Student: The target is the phage tail assembly chaperone from Halomonas, and the binder is a 65-residue minibinder.
Target sequence: MAARKNPEAHNLRQELLQPLAGYRHKEVPVPTSKRKVIVREPGADDWLEWQARLQAVAGEEVSEDNSDAVSERISRLDDHTPEAAMLVRVLIDPQTYDRIFSDEDVDSVAASWGPVYGRFLNAAFELAGLTTATPVEDAKKN
Starting binder: KISIRQVLFYALYFNKKFKDFKDEEDIVFGYPEVLIFYLGNDNPTPKDVKEFLEKKYKEYKKKRK

Folding the sequences together gives this model.
Amino acid sequence: MAARKNPEAHNLRQELLQPLAGYRHKEVPVPTSKRKVIVREPGADDWLEWQARLQAVAGEEVSEDNSDAVSERISRLDDHTPEAAMLVRVLIDPQTYDRIFSDEDVDSVAASWGPVYGRFLNAAFELAGLTTATPVEDAKKN
Amino acid sequence: KISIRQVLFYALYFNKKFKDFKDEEDIVFGYPEVLIFYLGNDNPTPKDVKEFLEKKYKEYKKKRK
């Protein structure tokens, strides 16, 4: 059993090592168990990774002339790699504060994609909306 | 009905379009904003999403002055 550490050093160590530092986050229940996960909002590097993955599945140079056609084509793809690439970065173990999945798990997570992973990812996206300080215009249309 | 993937794809398209007008390093613009727009509007069209993103880009540029 580990001895109690210096409280001041322990708190600073937690702040510096904690992957949640500076991110909005929340606990989300796992429907098939009594456990919970933490989801955090995506950061800039996470959005860049997602962007690269989505561009890869889009496959072609996108222009104004073909953007809707590409949009419809990717909507039909049964390939969740872009979503998985984001989820593995934002899904955190509430006990250890470490990522539950690593970047090497992206293909496995994509292959196992279902409503539960979708729910976790949507929770992370909702947190992102809270951090922009740009309101939705309260459901107003452009 | 367009999906979250499609909405984020339009943000990708606009990030590439906006990058062509900028001299700055890689920035990521519009992803949280378009998600809020999508979640707050019932079944927006591709046109609605594109108009929203263009509006937010113009607002973003004004604030950077």
Every effect on binding discussed here rests on a computed interface score, not on an experiment. The first mutant carries three swaps: Tyr10Lys on helix 1, with Val28Trp and Leu35Tyr on helix 2. How does it fare?

Tutor: It is expected to reduce affinity strongly, so the starting design stays the incumbent. In that design, the binder's Tyr10 packs on the target's Ser67 and Ser71 and hydrogen-bonds to Asp68 and Ser71. Val28 packs on Trp47 and Leu48, and Leu35 on Trp47 and Phe125. With all three replaced, the model finds no placement of the binder it can trust, so there are no new contacts to read. Three contact residues change at once, and nothing here says which one does the harm.

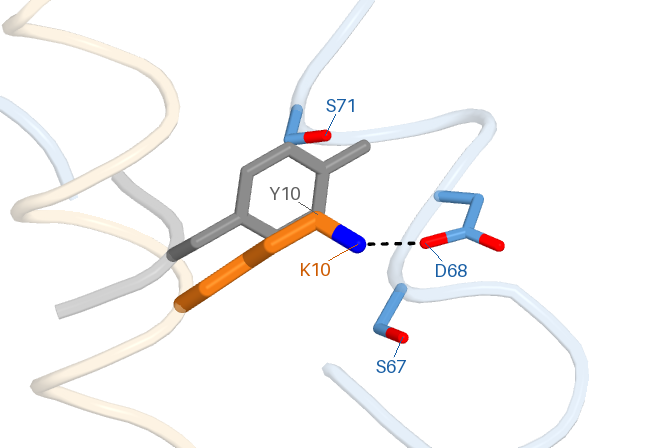
Close-up of Tyr10Lys near the target's Ser67, Asp68 and Ser71, with the old side chain gray, the new one orange and the target's residues blue. Only one of the repeated predictions is pictured each time, with dashes for its possible hydrogen bonds; the text goes by what most predictions agree on, which may be fewer bonds.

Student: Next is a single swap on helix 2, Gly40Ala. Glycine has no side chain, so does adding a methyl group matter?

Tutor: Hardly: affinity is expected to stay about the same, and the incumbent is kept. Gly40 has no steady contact with the target. Ala40 reaches the target's Lys140, while Gln6, over on helix 1, loses its packing on Ser71. A small side chain at the edge probably has little to offer either way.

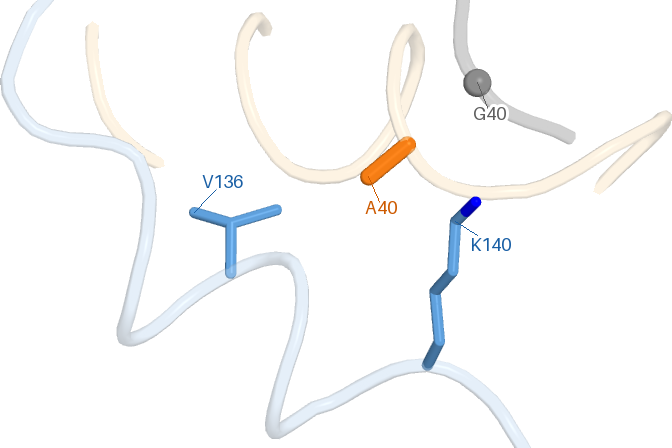
Close-up of Gly40Ala, with the target's Val136 and Lys140.

Student: Now helix 1 again, with Arg5Tyr. What happens when that arginine becomes an aromatic residue?

Tutor: A large predicted loss of affinity, so Arg5 stays. Its side chain does a lot in the incumbent: it forms a salt bridge with the target's Glu83, hydrogen-bonds to the backbone of Ile74, Leu77 and Asp79, and packs on Ile74. The tyrosine mutant has no confident placement, so its own contacts can't be described. The likely reason is charge: tyrosine has no positive group with which to answer Glu83.

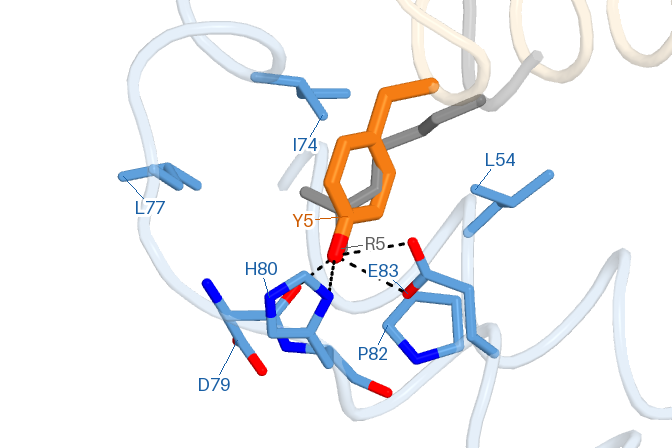
Close-up of Arg5Tyr, with the target's Leu54, Ile74, Leu77, Asp79, His80, Pro82 and Glu83.

Student: Pro32Asn is on helix 2. It trades a compact, greasy residue for a polar one. Which way does it go?

Tutor: This swap is expected to enhance affinity by a wide margin, and the mutant becomes the incumbent. Yet the direct contacts look no stronger. Pro32 packs on the target's Ala128, whereas Asn32 only grazes Trp47, Ala128 and Gly129. What changes is the whole pose, which shifts. Phe9 now packs on Leu54, Leu12 on Trp50 and Glu24 on Ala44. In exchange, Leu12 leaves Gln55, Val28 leaves Leu48, and Lys50 loses a hydrogen bond to Ser67. The gain may come from this resettling, but the contacts alone don't explain its size.

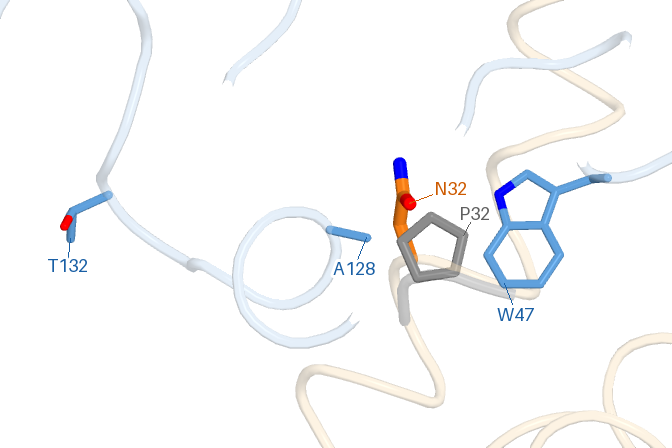
Close-up of Pro32Asn, with the target's Trp47, Ala128 and Thr132.

Student: On that new incumbent, Gln6Asp changes helix 1. Both side chains are polar, so is it a fair exchange?

Tutor: No, it is expected to reduce affinity, and Gln6 is retained. Gln6 hydrogen-bonds to the target's Ser71 and packs on Ser75. Asp6 hydrogen-bonds to Ser75 instead. Nearby, Tyr10 loses its own hydrogen bond to Ser71, and Arg5 no longer packs on Leu54. Aspartate is shorter and negatively charged, which probably makes it a poor stand-in for glutamine here.

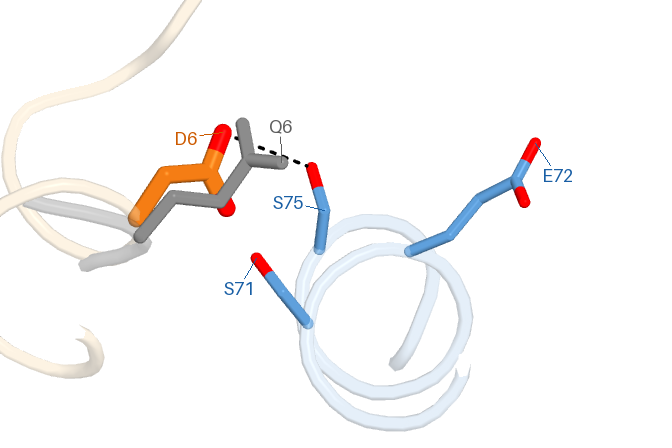
Close-up of Gln6Asp, with the target's Ser71, Glu72 and Ser75.

Student: Val28 was part of the first mutant. What if it alone is cut back, as Val28Gly?

Tutor: Affinity is again expected to drop, so the valine remains. In the incumbent, Val28 packs on the target's Gly43, Ala44 and Trp47; Gly28 keeps only a faint touch on Trp47. Ile27 picks up packing on Trp47, but Arg5 loses Leu54, Leu12 loses Trp50 and Glu24 loses Ala44. The simplest inference is lost greasy surface, since glycine has no side chain to cover the tryptophan.

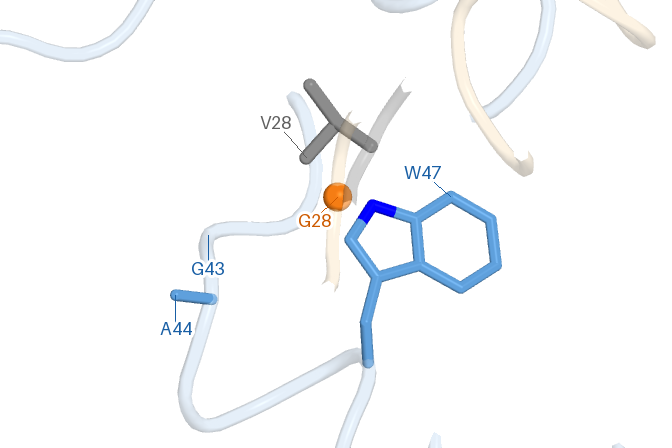
Close-up of Val28Gly, with the target's Gly43, Ala44 and Trp47.

Student: The next mutant repeats Val28Gly and adds two helix 1 swaps, Leu12Met and Tyr13Val. Do they change the picture?

Tutor: Not enough: the trio is expected to reduce affinity, and the incumbent holds. Met12 packs on the target's Gln51, Leu54 and Gln55, where Leu12 has Trp50, Gln51 and Leu54. Tyr13 packs on Val62, Ser63 and Glu64, while Val13 only skims that area. Lys17 gains a salt bridge with Glu64, but the binder's Glu54 now sits near that same Glu64, like charge facing like. Tyr31 also stops packing on Gln51. Val28Gly is already unfavorable alone, so it may account for the loss; this mutant can't judge the other two.

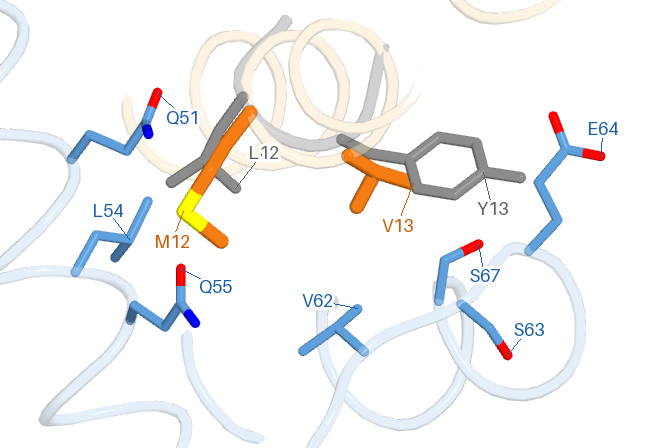
Close-up of Leu12Met and Tyr13Val, with the target's Gln51, Leu54, Gln55, Val62, Ser63, Glu64 and Ser67.

Student: Glu51Lys reverses a charge on helix 3. Is that felt at the interface?

Tutor: Almost no change in affinity is expected, and the incumbent stands. Neither Glu51 nor Lys51 has a steady contact with the target, so the reversed charge probably has no close partner to help or offend.

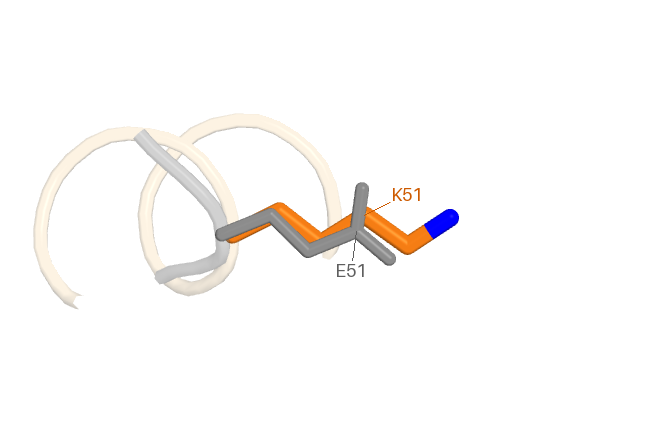
Close-up of Glu51Lys, with no target residue close enough to be drawn.

Student: Leu8Phe, on helix 1, swaps one greasy side chain for a larger one. Does the extra size help?

Tutor: Quite the opposite, as it is expected to reduce affinity severely; Leu8 stays. Oddly, residue 8 packs on the target's Trp47, Trp50 and Phe125 both before and after. The differences are around it: Phe9 loses Leu54, Leu12 trades Trp50 for Gln55, and Ile27 loses Ala44. Perhaps the bulkier ring crowds a spot that leucine already fills, pushing its neighbors out of place.

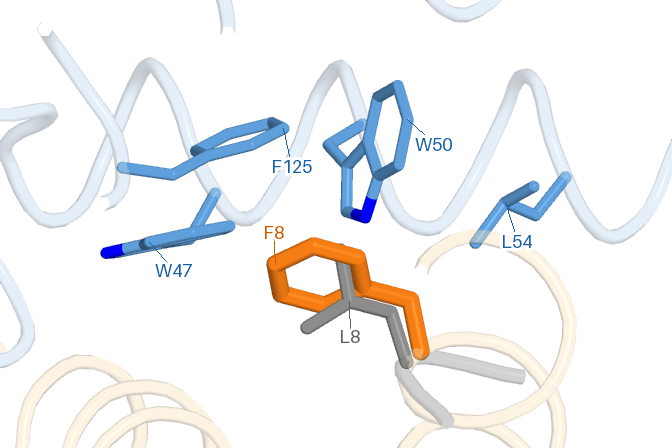
Close-up of Leu8Phe, with the target's Trp47, Trp50, Leu54 and Phe125.

Student: Here Tyr13Val returns without Val28Gly. It is joined by Leu39Phe on helix 2 and Arg64Lys near the end of the chain. What is the verdict?

Tutor: Together they are expected to enhance affinity, a clear gain though not as dramatic as the one from Pro32Asn, and this mutant is the new incumbent. Val13 packs on the target's Glu64 and Ser67, in place of tyrosine's Val62, Ser63 and Glu64. Next to it, Lys17 now packs on Glu64 and forms a salt bridge with it. Phe39 packs on Phe125 and Glu126, where Leu39 had Glu126 and Gly129. Leu12 regains Gln55, while Arg5 gives up its hydrogen bond to the backbone of Leu77. Residue 64 touches nothing steadily in either form. The smaller Val13 may leave room for Lys17, and Phe39 may suit an aromatic neighbor, but the three swaps are never separated, so the credit is shared.

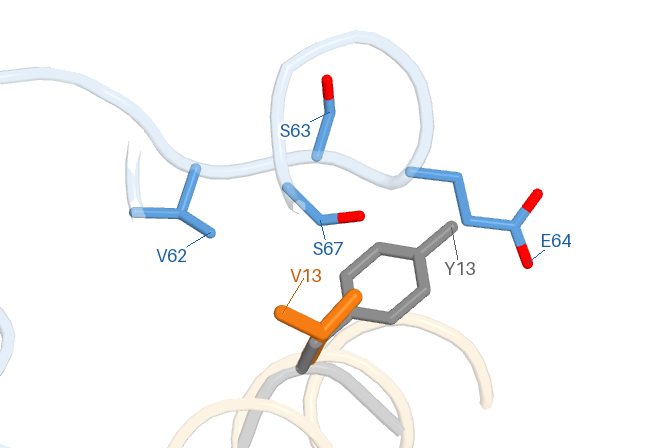
Close-up of Tyr13Val, with the target's Val62, Ser63, Glu64 and Ser67.

Student: Leu12Met now comes alone, on that incumbent. Does methionine do leucine's job?

Tutor: Apparently so, with affinity expected to be about the same and the incumbent unchanged. Leu12 packs on the target's Gln51, Leu54 and Gln55; Met12 keeps the first two. Val13 also loses its packing on Glu64. Both side chains are greasy and similar in size, which probably explains the tolerance.

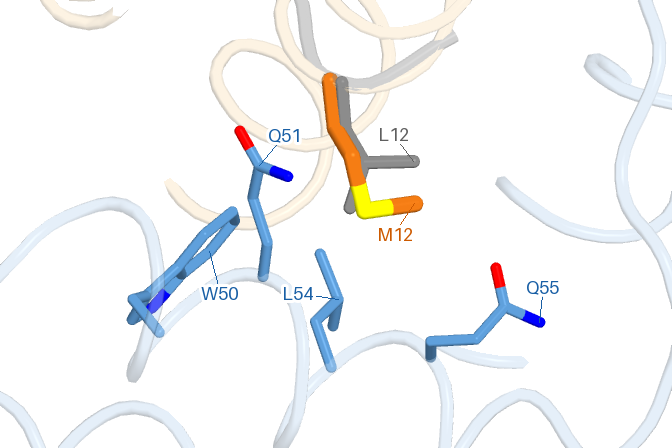
Close-up of Leu12Met, with the target's Trp50, Gln51, Leu54 and Gln55.

Student: Gly40 comes up again, this time as Gly40Glu. Does a long, charged side chain make a difference?

Tutor: Little is expected to change, and Gly40 is kept. Neither version has a steady contact with the target, so the position seems to lie beyond the part of the interface that matters.

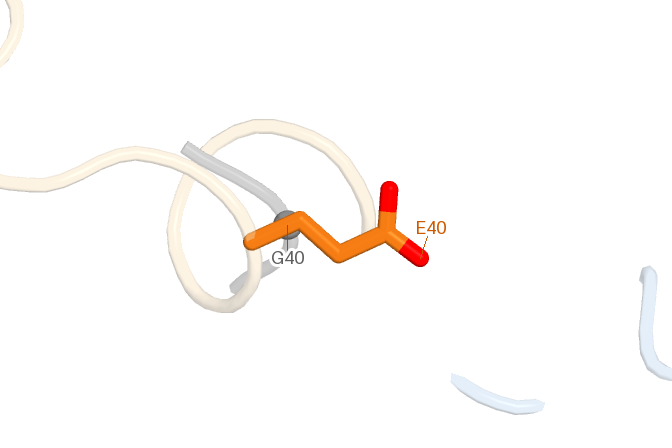
Close-up of Gly40Glu, with no target residue close enough to be drawn.

Student: Glu51Lys is back as well, now on the improved incumbent. Is the answer different?

Tutor: No, affinity is still expected to hold level, and the incumbent carries on. Residue 51 remains without a steady target contact in either form, which fits the earlier result.

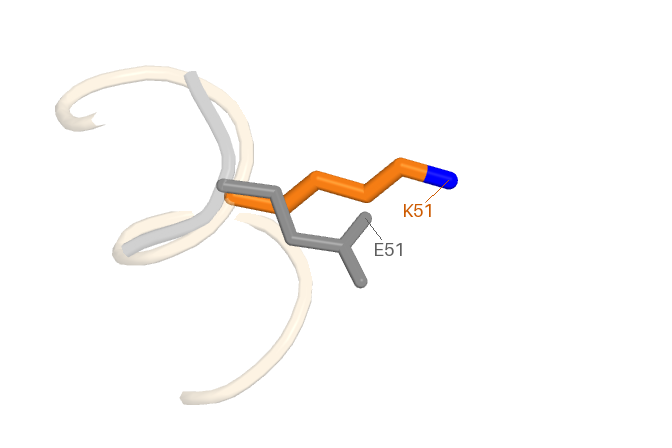
Close-up of Glu51Lys on the newer incumbent, with no target residue close enough to be drawn.

Student: The next mutant combines Leu12Met with two helix 2 swaps, Glu24Pro and Phe29Asn. How does that set do?

Tutor: It is expected to reduce affinity, so none of the three is carried forward. Met12 keeps the target's Gln51 and Leu54 but not Gln55, just as it does alone, where it is nearly neutral. Suspicion therefore falls on the other two, or on the combination. Glu24 packs on Ala44, which Pro24 hardly meets, and Val28 loses its packing on Trp47. Residue 29 has no steady target contact before or after. Proline fits poorly inside a helix, so it may disturb helix 2, but Phe29Asn can't be cleared.

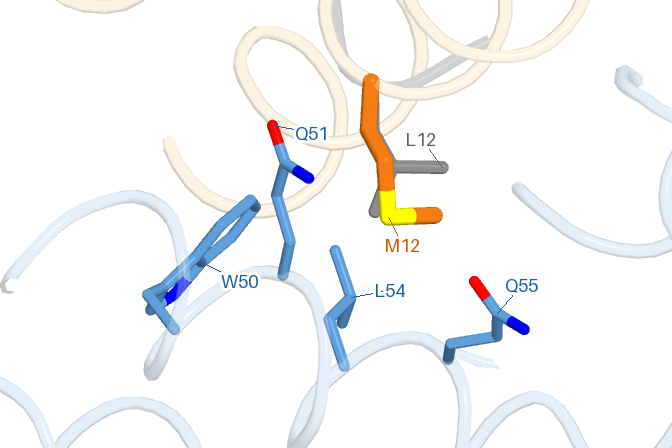
Close-up of Leu12Met in this mutant, with the target's Trp50, Gln51, Leu54 and Gln55.

Student: Leu12Met appears once more, with Lys55Glu and Lys63Arg on helix 3. Do those charged positions matter?

Tutor: Not visibly: affinity is expected to be about the same, and the incumbent remains. Residues 55 and 63 have no steady contact with the target in either form. Met12 again gives up Gln55, Val13 loses Glu64, and Asn15 loses a hydrogen bond to Gln51. Those small losses evidently cost little in the prediction.

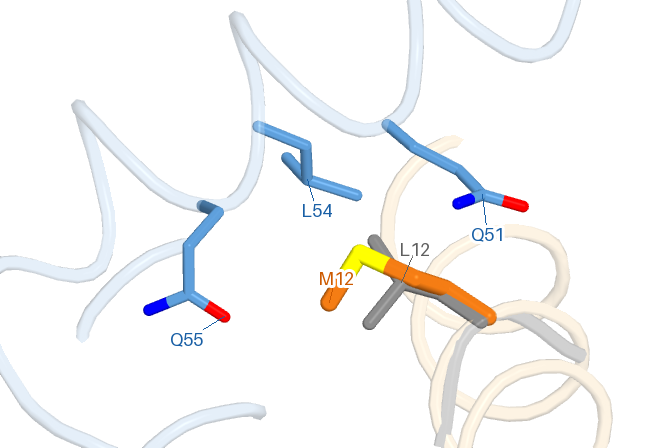
Close-up of Leu12Met alongside the helix 3 swaps, with the target's Gln51, Leu54 and Gln55.

Student: Next come Tyr31Val on helix 2, and Lys50Leu and Glu59Ile on helix 3. All three put greasy side chains where polar groups were. What follows?

Tutor: A steep fall in expected affinity, and the incumbent survives. Tyr31 packs on the target's Trp47, Trp50 and Gln51 and hydrogen-bonds to Gln51; Val31 packs on Trp47 alone. Lys50 has a salt bridge with Asp68, and Leu50 has no steady contact. Residue 59 makes none either way. Losing an aromatic ring and a charge pair could each hurt, but the mutant doesn't tell them apart.

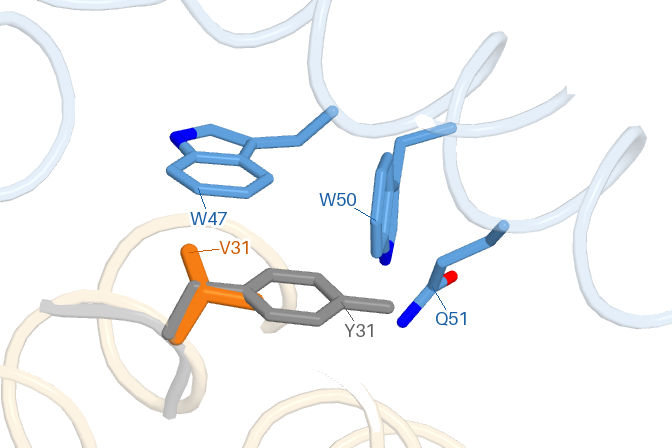
Close-up of Tyr31Val, with the target's Trp47, Trp50 and Gln51.

Student: And Lys16Met on helix 1, Phe29His on helix 2 and Lys50Tyr on helix 3, all together?

Tutor: This mutant too is expected to reduce affinity greatly, so the incumbent is untouched. Lys16 hydrogen-bonds to the target's Gln55 and to the backbone of Val62; Met16 can only pack on Val62. Tyr50 finds a hydrogen bond to Glu64 but gives up the salt bridge with Asp68. Residue 29 still lacks a steady target contact. Two lysines lose their charge here, a plausible cause, though the blame can't be divided.

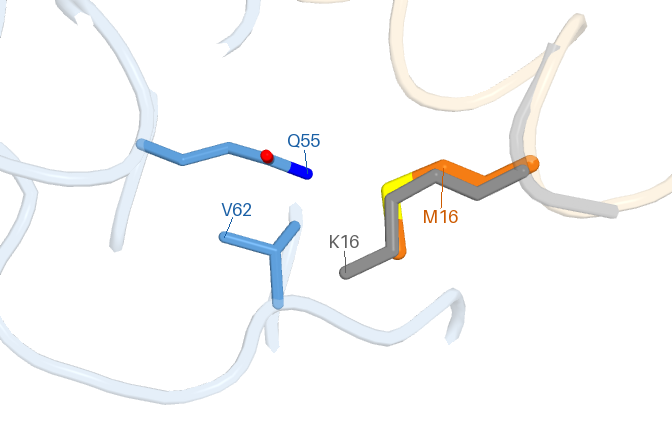
Close-up of Lys16Met, with the target's Gln55 and Val62.

Student: So which design comes out on top, and what does it carry?

Tutor: The best is the mutant that added Tyr13Val, Leu39Phe and Arg64Lys to Pro32Asn. Its predicted affinity is far better than that of the starting design.
Best design: KISIRQVLFYALVFNKKFKDFKDEEDIVFGYNEVLIFYFGNDNPTPKDVKEFLEKKYKEYKKKKK

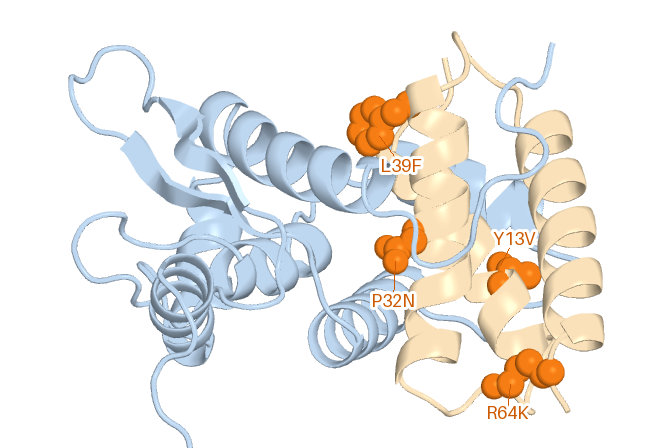
The whole final complex, with the target pale blue, the binder pale orange and the side chains that differ from the start shown as orange spheres.

Student: What does this target want from a binder, then?

Tutor: The predictions favor a greasy core with polar and charged anchors around it. For the core, keep Leu8 against Trp47, Trp50 and Phe125, since phenylalanine there is strongly disfavored. Keep Val28 near Trp47, because glycine is too little. Position 12 accepts leucine or methionine.

Among the anchors, Arg5 is the clearest need, facing Glu83 and nearby backbone, and Gln6 is preferred to aspartate beside Ser71 and Ser75. Tyr10, Lys16, Tyr31 and Lys50 also make good contacts, and replacing them goes badly, but only in mixed mutants, so their separate worth is unproven.

Asparagine is favored over proline at 32, for reasons the contacts leave open. Val13, Phe39 and Lys64 are favored as a set. Avoid proline at 24 and polar replacements for Phe29 as a precaution, since neither was tested alone. Positions 40 and 51 tolerate change, and 55 and 63 seem to as well, so they are poor places to look for large gains.